The target is the bacterial small ribosomal subunit protein bS16: MVVIRLARGGAKKRPFFNIIATDSRNRRDGRFIERVGYYNPVAPEGTAGRLTVNAERLAYWESVGAQLSPTVARLVKTQKAA

The starting design is an 85-residue minibinder: HSLAEQKEEIFDFLEIARMFAYEAKRKVPNNRELMRRLNRFLRKAKRLRRRVERAREISDSIEDEYQGLKEELVALVLDVHEALQ

Here is the predicted structure of the unmutated complex.
């Protein structure tokens, strides 16, 4: 089963999340099928790129039955409210 | 990634998460539910830090706890933001 979840971003030593499509059994953040966005929860509000979601790729994964983690679902909803 | 690098990644996350939680407590002091959740989050973060400090490897159990805290931090960020609207 594919899930869309938060993964710790690279080796920059800061809280920074990739939003990834991955097998639900894969615990490792560095292994995934595709990165579909990113989120930096500690960046100032209004910062460009604080939340980025590739809507087309997310829609594709949803169309093939991928499940969004609870927080990813909430993050995506915040963009749709615009 | 070496064990030291894996630990440092988790420690970096925990420090920033701790800073967020203390700042959030200052912003929502009268929201009893959020205060309880922030305090519980801080206890969980402290527990994970100690587990990682003592670990000889980053086990599946540590990874699961870490993933849970990442999700909980983002949920708290969103809930605190909503409470301040």
């Amino acid at each position: 089963m594919v899930v869309i979840r938060l993964a710790r971003g690279g080796a920059k030593k800061r809280p920074f999340f990739n939003i990834i499509a991955t097998d639900s059994r894969n615990r490792r953040d560095g292994r995934f099928i595709e990165r579909v966005g990113y989120y930096n929860p500690v960046a100032p509000e209004g910062t460009a790129g604080r939340l980025t979601v590739n809507a087309e790729r997310l829609a594709y994964w949803e169309s093939v039955g991928a499940q969004l983690s609870p927080t990813v679902a909430r993050l995506v909803k915040t963009q749709k409210a615009a | 990634h070496s064990l030291a690098e894996q630990k440092e990644e988790i420690f970096d996350f925990l420090e920033i998460a701790r800073m967020f939680a203390y700042e959030a407590k200052r912003k929502v002091p009268n929201n009893r539910e959020l205060m309880r959740r922030l305090n519980r989050f801080l206890r969980k973060a402290k527990r994970l830090r100690r587990r990682v400090e003592r670990a000889r490897e980053i086990s599946d159990s540590i990874e699961d706890e870490y993933q849970g805290l990442k999700e909980e931090l983002v949920a708290l960020v969103l809930d605190v933001h909503e409470a301040l609207q």

The target site combines a nonpolar patch (Leu6, Pro15, Phe17, Tyr39, Pro41, Leu75) with polar Ser69 and Thr71 and positively charged Arg5, Arg8, Arg27, Arg28 and Arg74. The binder meets it with its first and third helices. All structures and binding effects here are computed, not measured.

## E9R and D64S

In the binder's first helix, Glu9 lies against target Arg8, near the like-charged Asp29. In its third, Asp64 forms a salt bridge with target Arg27. Does making E9R and D64S hurt binding?

Yes, predicted binding falls sharply, and the mutant cannot be placed reliably. Both changes remove negative charge beside target arginines, a likely cost.

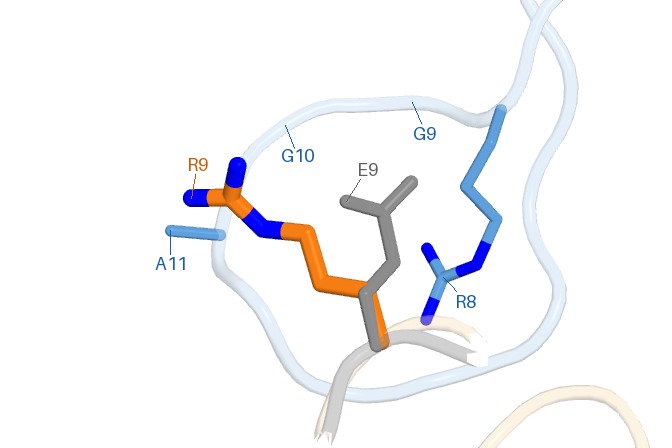
E9R overlaid on the earlier pose, with the old side chain gray, the new one orange, and target Arg8, Gly9, Gly10 and Ala11 blue. Dashes in these pictures mark polar contacts in a single prediction; a bond that most other predictions lack is treated as absent in the text.

## E9L and A75V

Binder Glu9 touches target Arg8, while third-helix Ala75 only grazes target Thr71 and Arg74. Do E9L and A75V together help or harm?

They harm predicted binding, leaving the pose uncertain. Losing the acid beside Arg8 may matter again, though the valine could be responsible.

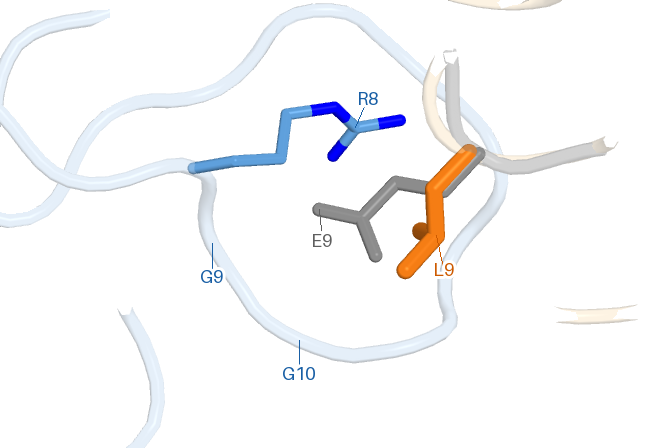
E9L overlaid on the earlier pose, near target Arg8, Gly9 and Gly10.

## L78W

Leu78, in the binder's third helix, rests against target Arg74 and Leu75. Does L78W loosen the binder's hold?

Yes, the modelled hold is much weaker, with no dependable pose. Tryptophan's rigid double ring is probably too large for this space.

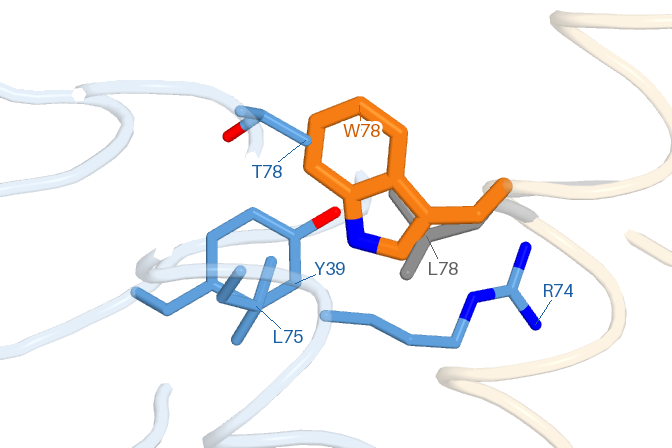
L78W overlaid on the earlier pose, among target Tyr39, Arg74, Leu75 and Thr78.

## D12M and V74L

The binder's first-helix Asp12 touches target Lys13, and its third-helix Val74 nestles among target Leu6, Phe17, Tyr39 and Thr71. Do D12M and V74L hurt?

Yes, computed binding is far poorer, and no clear pose emerges. Leucine may crowd the valine's pocket, or the lost acid may matter.

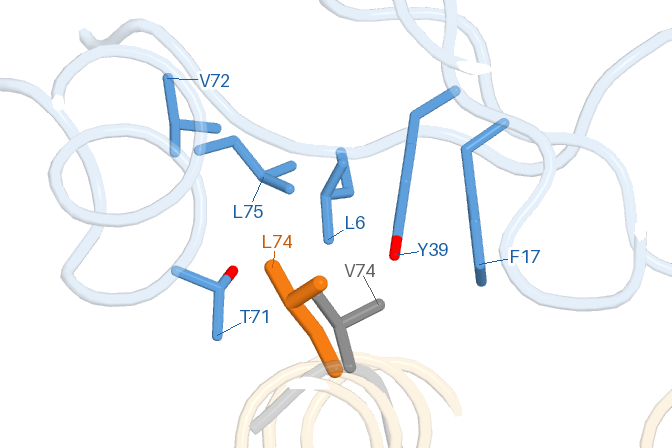
V74L overlaid on the earlier pose, among target Leu6, Phe17, Tyr39 and Thr71.

## F13Y

Phe13, in the binder's first helix, leans on target Phe17. Does adding a hydroxyl through F13Y help or harm?

It greatly harms predicted binding, and the placement becomes unreliable. A hydroxyl is costly to bury without a hydrogen-bond partner, which may be the trouble here.

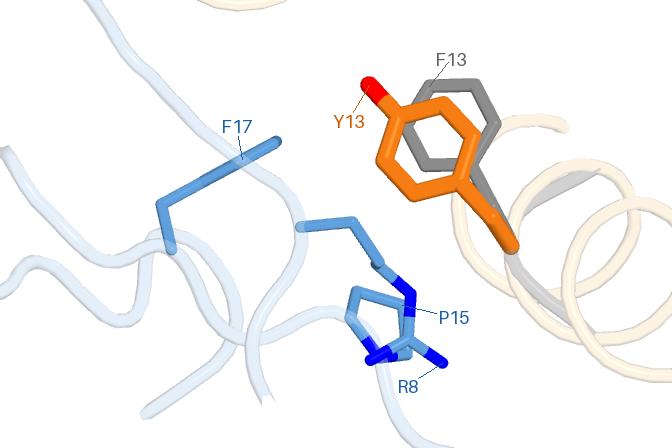
F13Y overlaid on the earlier pose, beside target Arg8, Pro15 and Phe17.

## E71H

The binder's third-helix Glu71 hydrogen-bonds to target Ser69 and Thr71, including the latter's backbone. Does E71H reduce the hold?

Yes, the expected hold drops steeply, with no settled pose. A carboxylate can accept several hydrogen bonds at once, an arrangement histidine probably cannot reproduce.

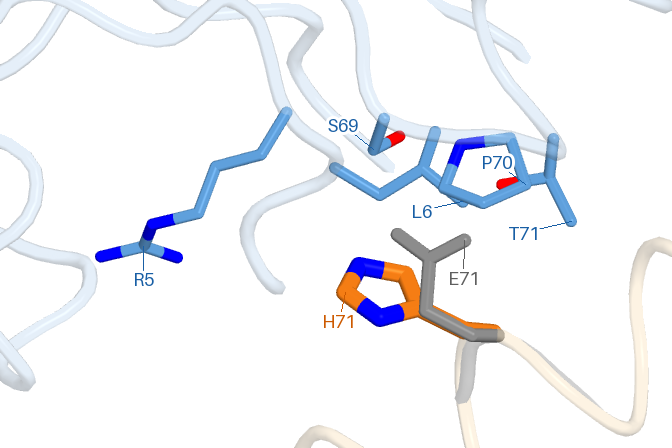
E71H overlaid on the earlier pose, near target Ser69, Pro70 and Thr71.

## D12G and D79S

Binder Asp12 touches target Lys13, and third-helix Asp79 pairs with the charge of target Arg74. Is binding hurt by D12G with D79S?

Yes, the predicted loss is large and the pose unresolved. Serine cannot keep the salt bridge and glycine tends to destabilize helices, so either could contribute.

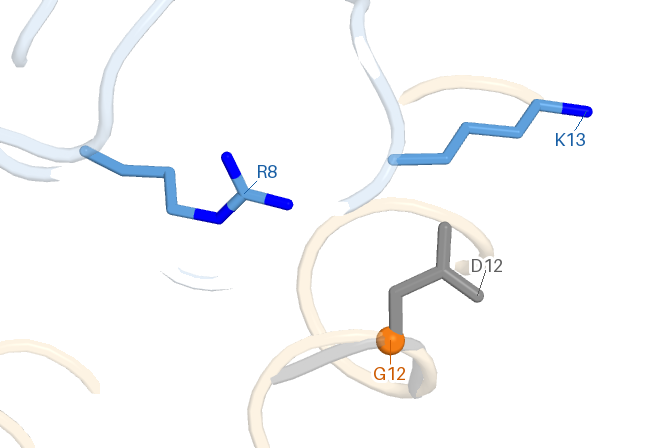
D12G overlaid on the earlier pose, beside target Arg8 and Lys13.

## Y66E and V74M

In the binder's third helix, Tyr66 brushes target Arg8, while Val74 occupies the pocket by target Leu6 and Tyr39. Do Y66E and V74M help or harm?

They harm computed binding, and the new contacts are uncertain. Methionine may be too long for the pocket, but this mutant does not separate the changes.

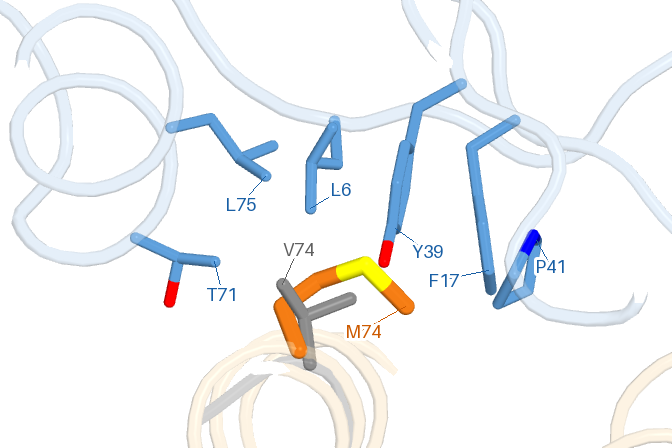
V74M among target Leu6, Phe17, Tyr39, Pro41, Thr71 and Leu75.

## E8R and V74I

The binder's first-helix Glu8 has no lasting target contact, whereas its Val74 sits against target Leu6, Phe17, Tyr39 and Thr71. Do E8R and V74I weaken the hold?

Yes, the modelled hold weakens, without a trustworthy pose. An extra methyl group may crowd the pocket, or this basic target may repel the arginine. The starting design remains the best design so far.

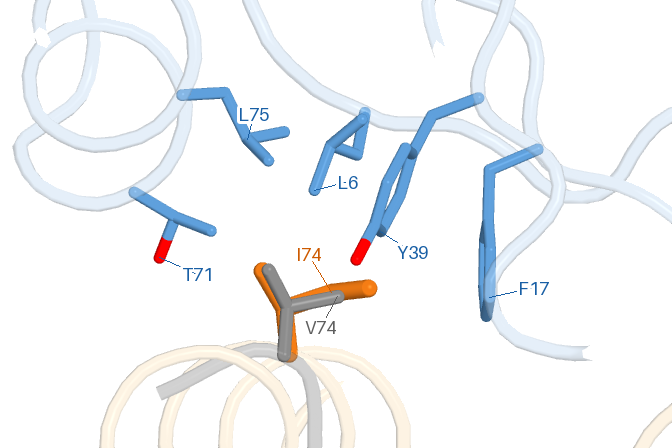
V74I among target Leu6, Phe17, Tyr39, Thr71 and Leu75.

## V77I

Val77, in the binder's third helix, lies against target Pro41. Does V77I hurt binding?

No, it helps predicted binding greatly and is carried forward. Ile77 still meets Pro41, and binder His81 gains a hydrogen bond to target Glu45. The larger side chain plausibly covers the proline ring better.

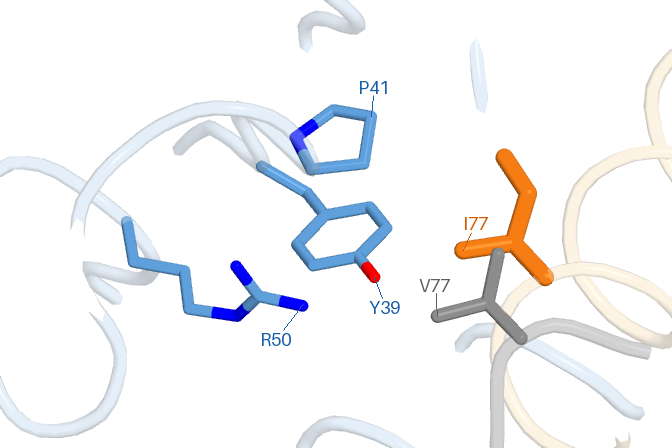
V77I beside target Tyr39, Pro41 and Arg50.

## A17M

The binder's first-helix Ala17 makes no consistent contact with the target. Does A17M, added to V77I, help or harm?

It helps computed binding and is kept. Met17 reaches target Phe17, probably extending the nonpolar contact. Elsewhere, binder Gln6 hydrogen-bonds to target Arg28 and binder Glu9 and Phe13 gain contacts with target Arg8, while binder Asp12 loses its bonds to target Arg8 and Lys13.

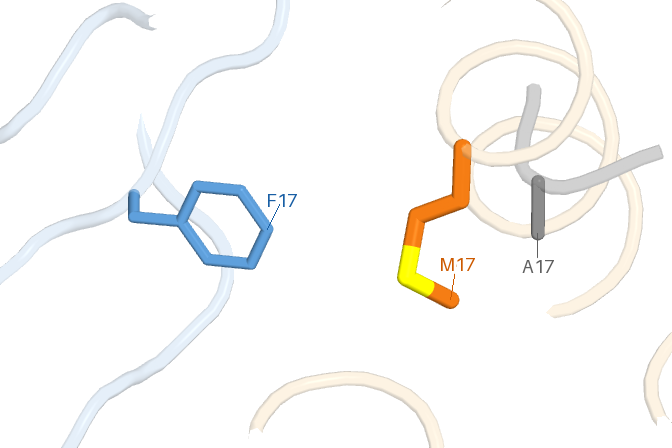
A17M beside target Phe17.

## I16F and L73I

The binder's first-helix Ile16 rests on target Pro15, and its third-helix Leu73 scarcely reaches target Phe17. Do I16F and L73I reduce the hold?

No, the predicted hold becomes firmer, and both join the best design so far. Binder Phe16 spreads across the target's Pro15, Phe16 and Phe17, while Ile73 stays marginal and binder Phe20 leaves target Phe17. The broad ring seems to suit this surface, although neither change is tested alone.

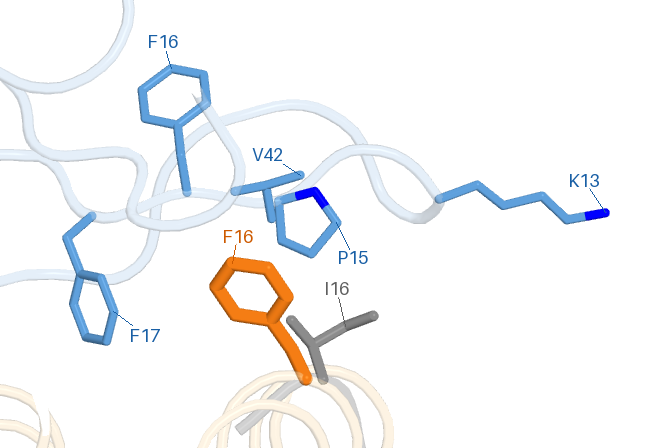
I16F beside target Lys13, Pro15, Phe16, Phe17 and Val42.

## D79Y

Binder Asp79 still forms its salt bridge with target Arg74. Does D79Y hurt binding?

Yes, modelled binding falls far below the best design so far, with no reliable pose. Both mutants that remove this acid fare badly, suggesting that the charge pair matters.

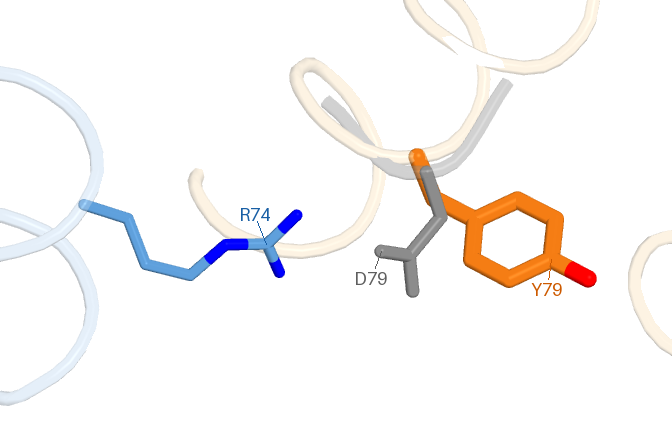
D79Y overlaid on the earlier pose, beside target Arg74.

## F20L and Y66D

The binder's first-helix Phe20 contacts target Pro41 and Val42, while its Tyr66 skims target Arg8 and Asp29. Do F20L and Y66D help or harm?

They help predicted binding, and both are kept. Leu20 meets target Phe17 and Pro41, as binder Met17 loses touch with Phe17. Asp66 and binder Glu63 gain salt bridges to target Arg8, and binder Ile58 gains a backbone hydrogen bond to target Arg28. Better packing or charge pairing may outweigh having Asp66 near target Asp29.

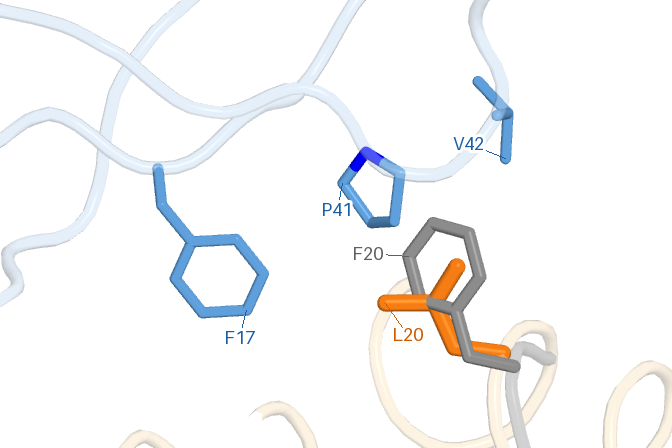
F20L beside target Phe17, Pro41 and Val42.

## K70D and E71S

The binder's third-helix Lys70 touches target Ala7 and Phe17 and pairs with Asp29, close to the like charges of Arg5 and Arg8. Binder Glu71 hydrogen-bonds to target Ser69 and Thr71. Do K70D and E71S loosen the hold?

Yes, the expected hold is far weaker, so neither is kept. Asp70 forms salt bridges with target Arg8 and Arg28, but Ser71 hardly reaches Thr71, and binder Phe16 and Leu20 leave target Phe17. The new charge pairs apparently cannot repay the lost hydrogen bonds, packing and Asp29 bridge.

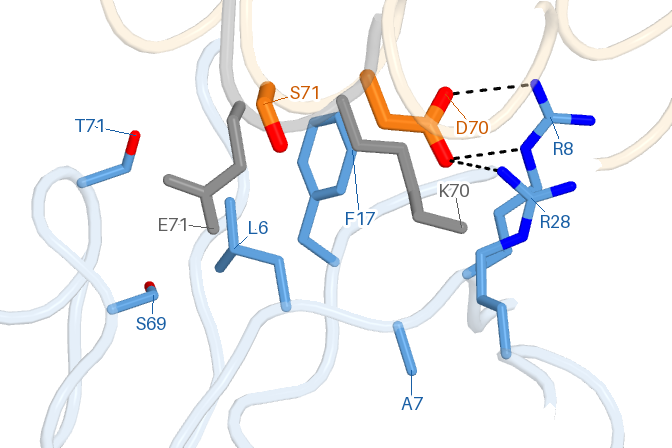
K70D and E71S among target Arg8, Phe17, Arg28, Ser69 and Thr71.

## V74Y and I77Y

Binder Val74 sits among target Leu6, Phe17, Tyr39, Thr71 and Leu75, and binder Ile77 covers target Pro41. Do V74Y and I77Y hurt?

Yes, computed binding suffers heavily, and both are dropped. Tyr77 keeps Pro41, but Tyr74 loses Phe17, and the bonds from binder Ile58 to target Arg28 and binder Glu63 to target Arg8 disappear. The bulky rings may displace the helix.

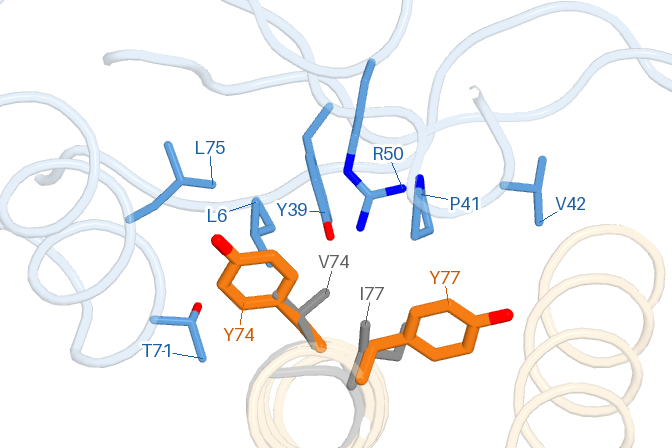
V74Y and I77Y among target Leu6, Tyr39, Pro41, Thr71 and Leu75.

## What the target wants

The overall best design, predicted to bind far better than the start, carries I16F, A17M, F20L, Y66D, L73I and V77I: HSLAEQKEEIFDFLEFMRMLAYEAKRKVPNNRELMRRLNRFLRKAKRLRRRVERAREISDSIEDEDQGLKEEIVALILDVHEALQ

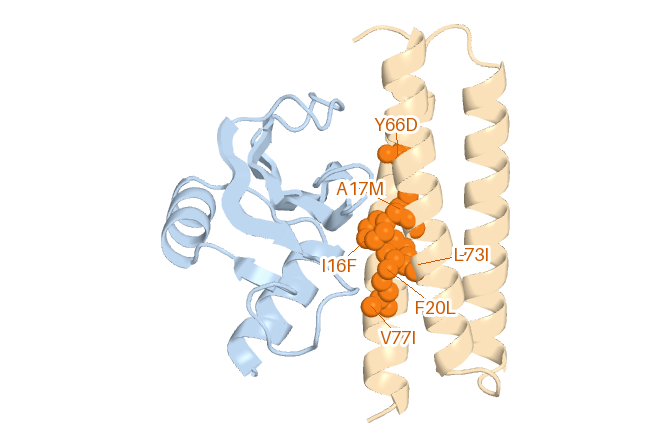
The final complex, with the target pale blue, the binder pale orange, and side chains that differ from the start as orange spheres.

The predictions favor a closely fitted nonpolar core. Binder Phe13, Phe16 and Leu20 cover the surface around target Pro15, Phe17 and Pro41, with isoleucine preferred over valine at binder position 77, a small valine at 74 and leucine at 78. Methionine is favored over alanine at 17, though its direct contact does not persist.

Around that core, they favor binder acids facing target arginines: Asp60 and Asp64 at Arg27, Glu63 and Asp66 at Arg8, and Asp79 at Arg74. Binder Glu71 hydrogen-bonds to target Ser69 and Thr71, binder Gln67 does so to target Arg5 and Leu6, and binder Lys70 pairs with target Asp29.

On the binder, the predictions argue most directly against tyrosine at 13 or 79, histidine at 71 and tryptophan at 78. Enlarging Val74 or removing the acids at 9, 12 and 64 also looks unfavorable, though that evidence comes only from paired changes.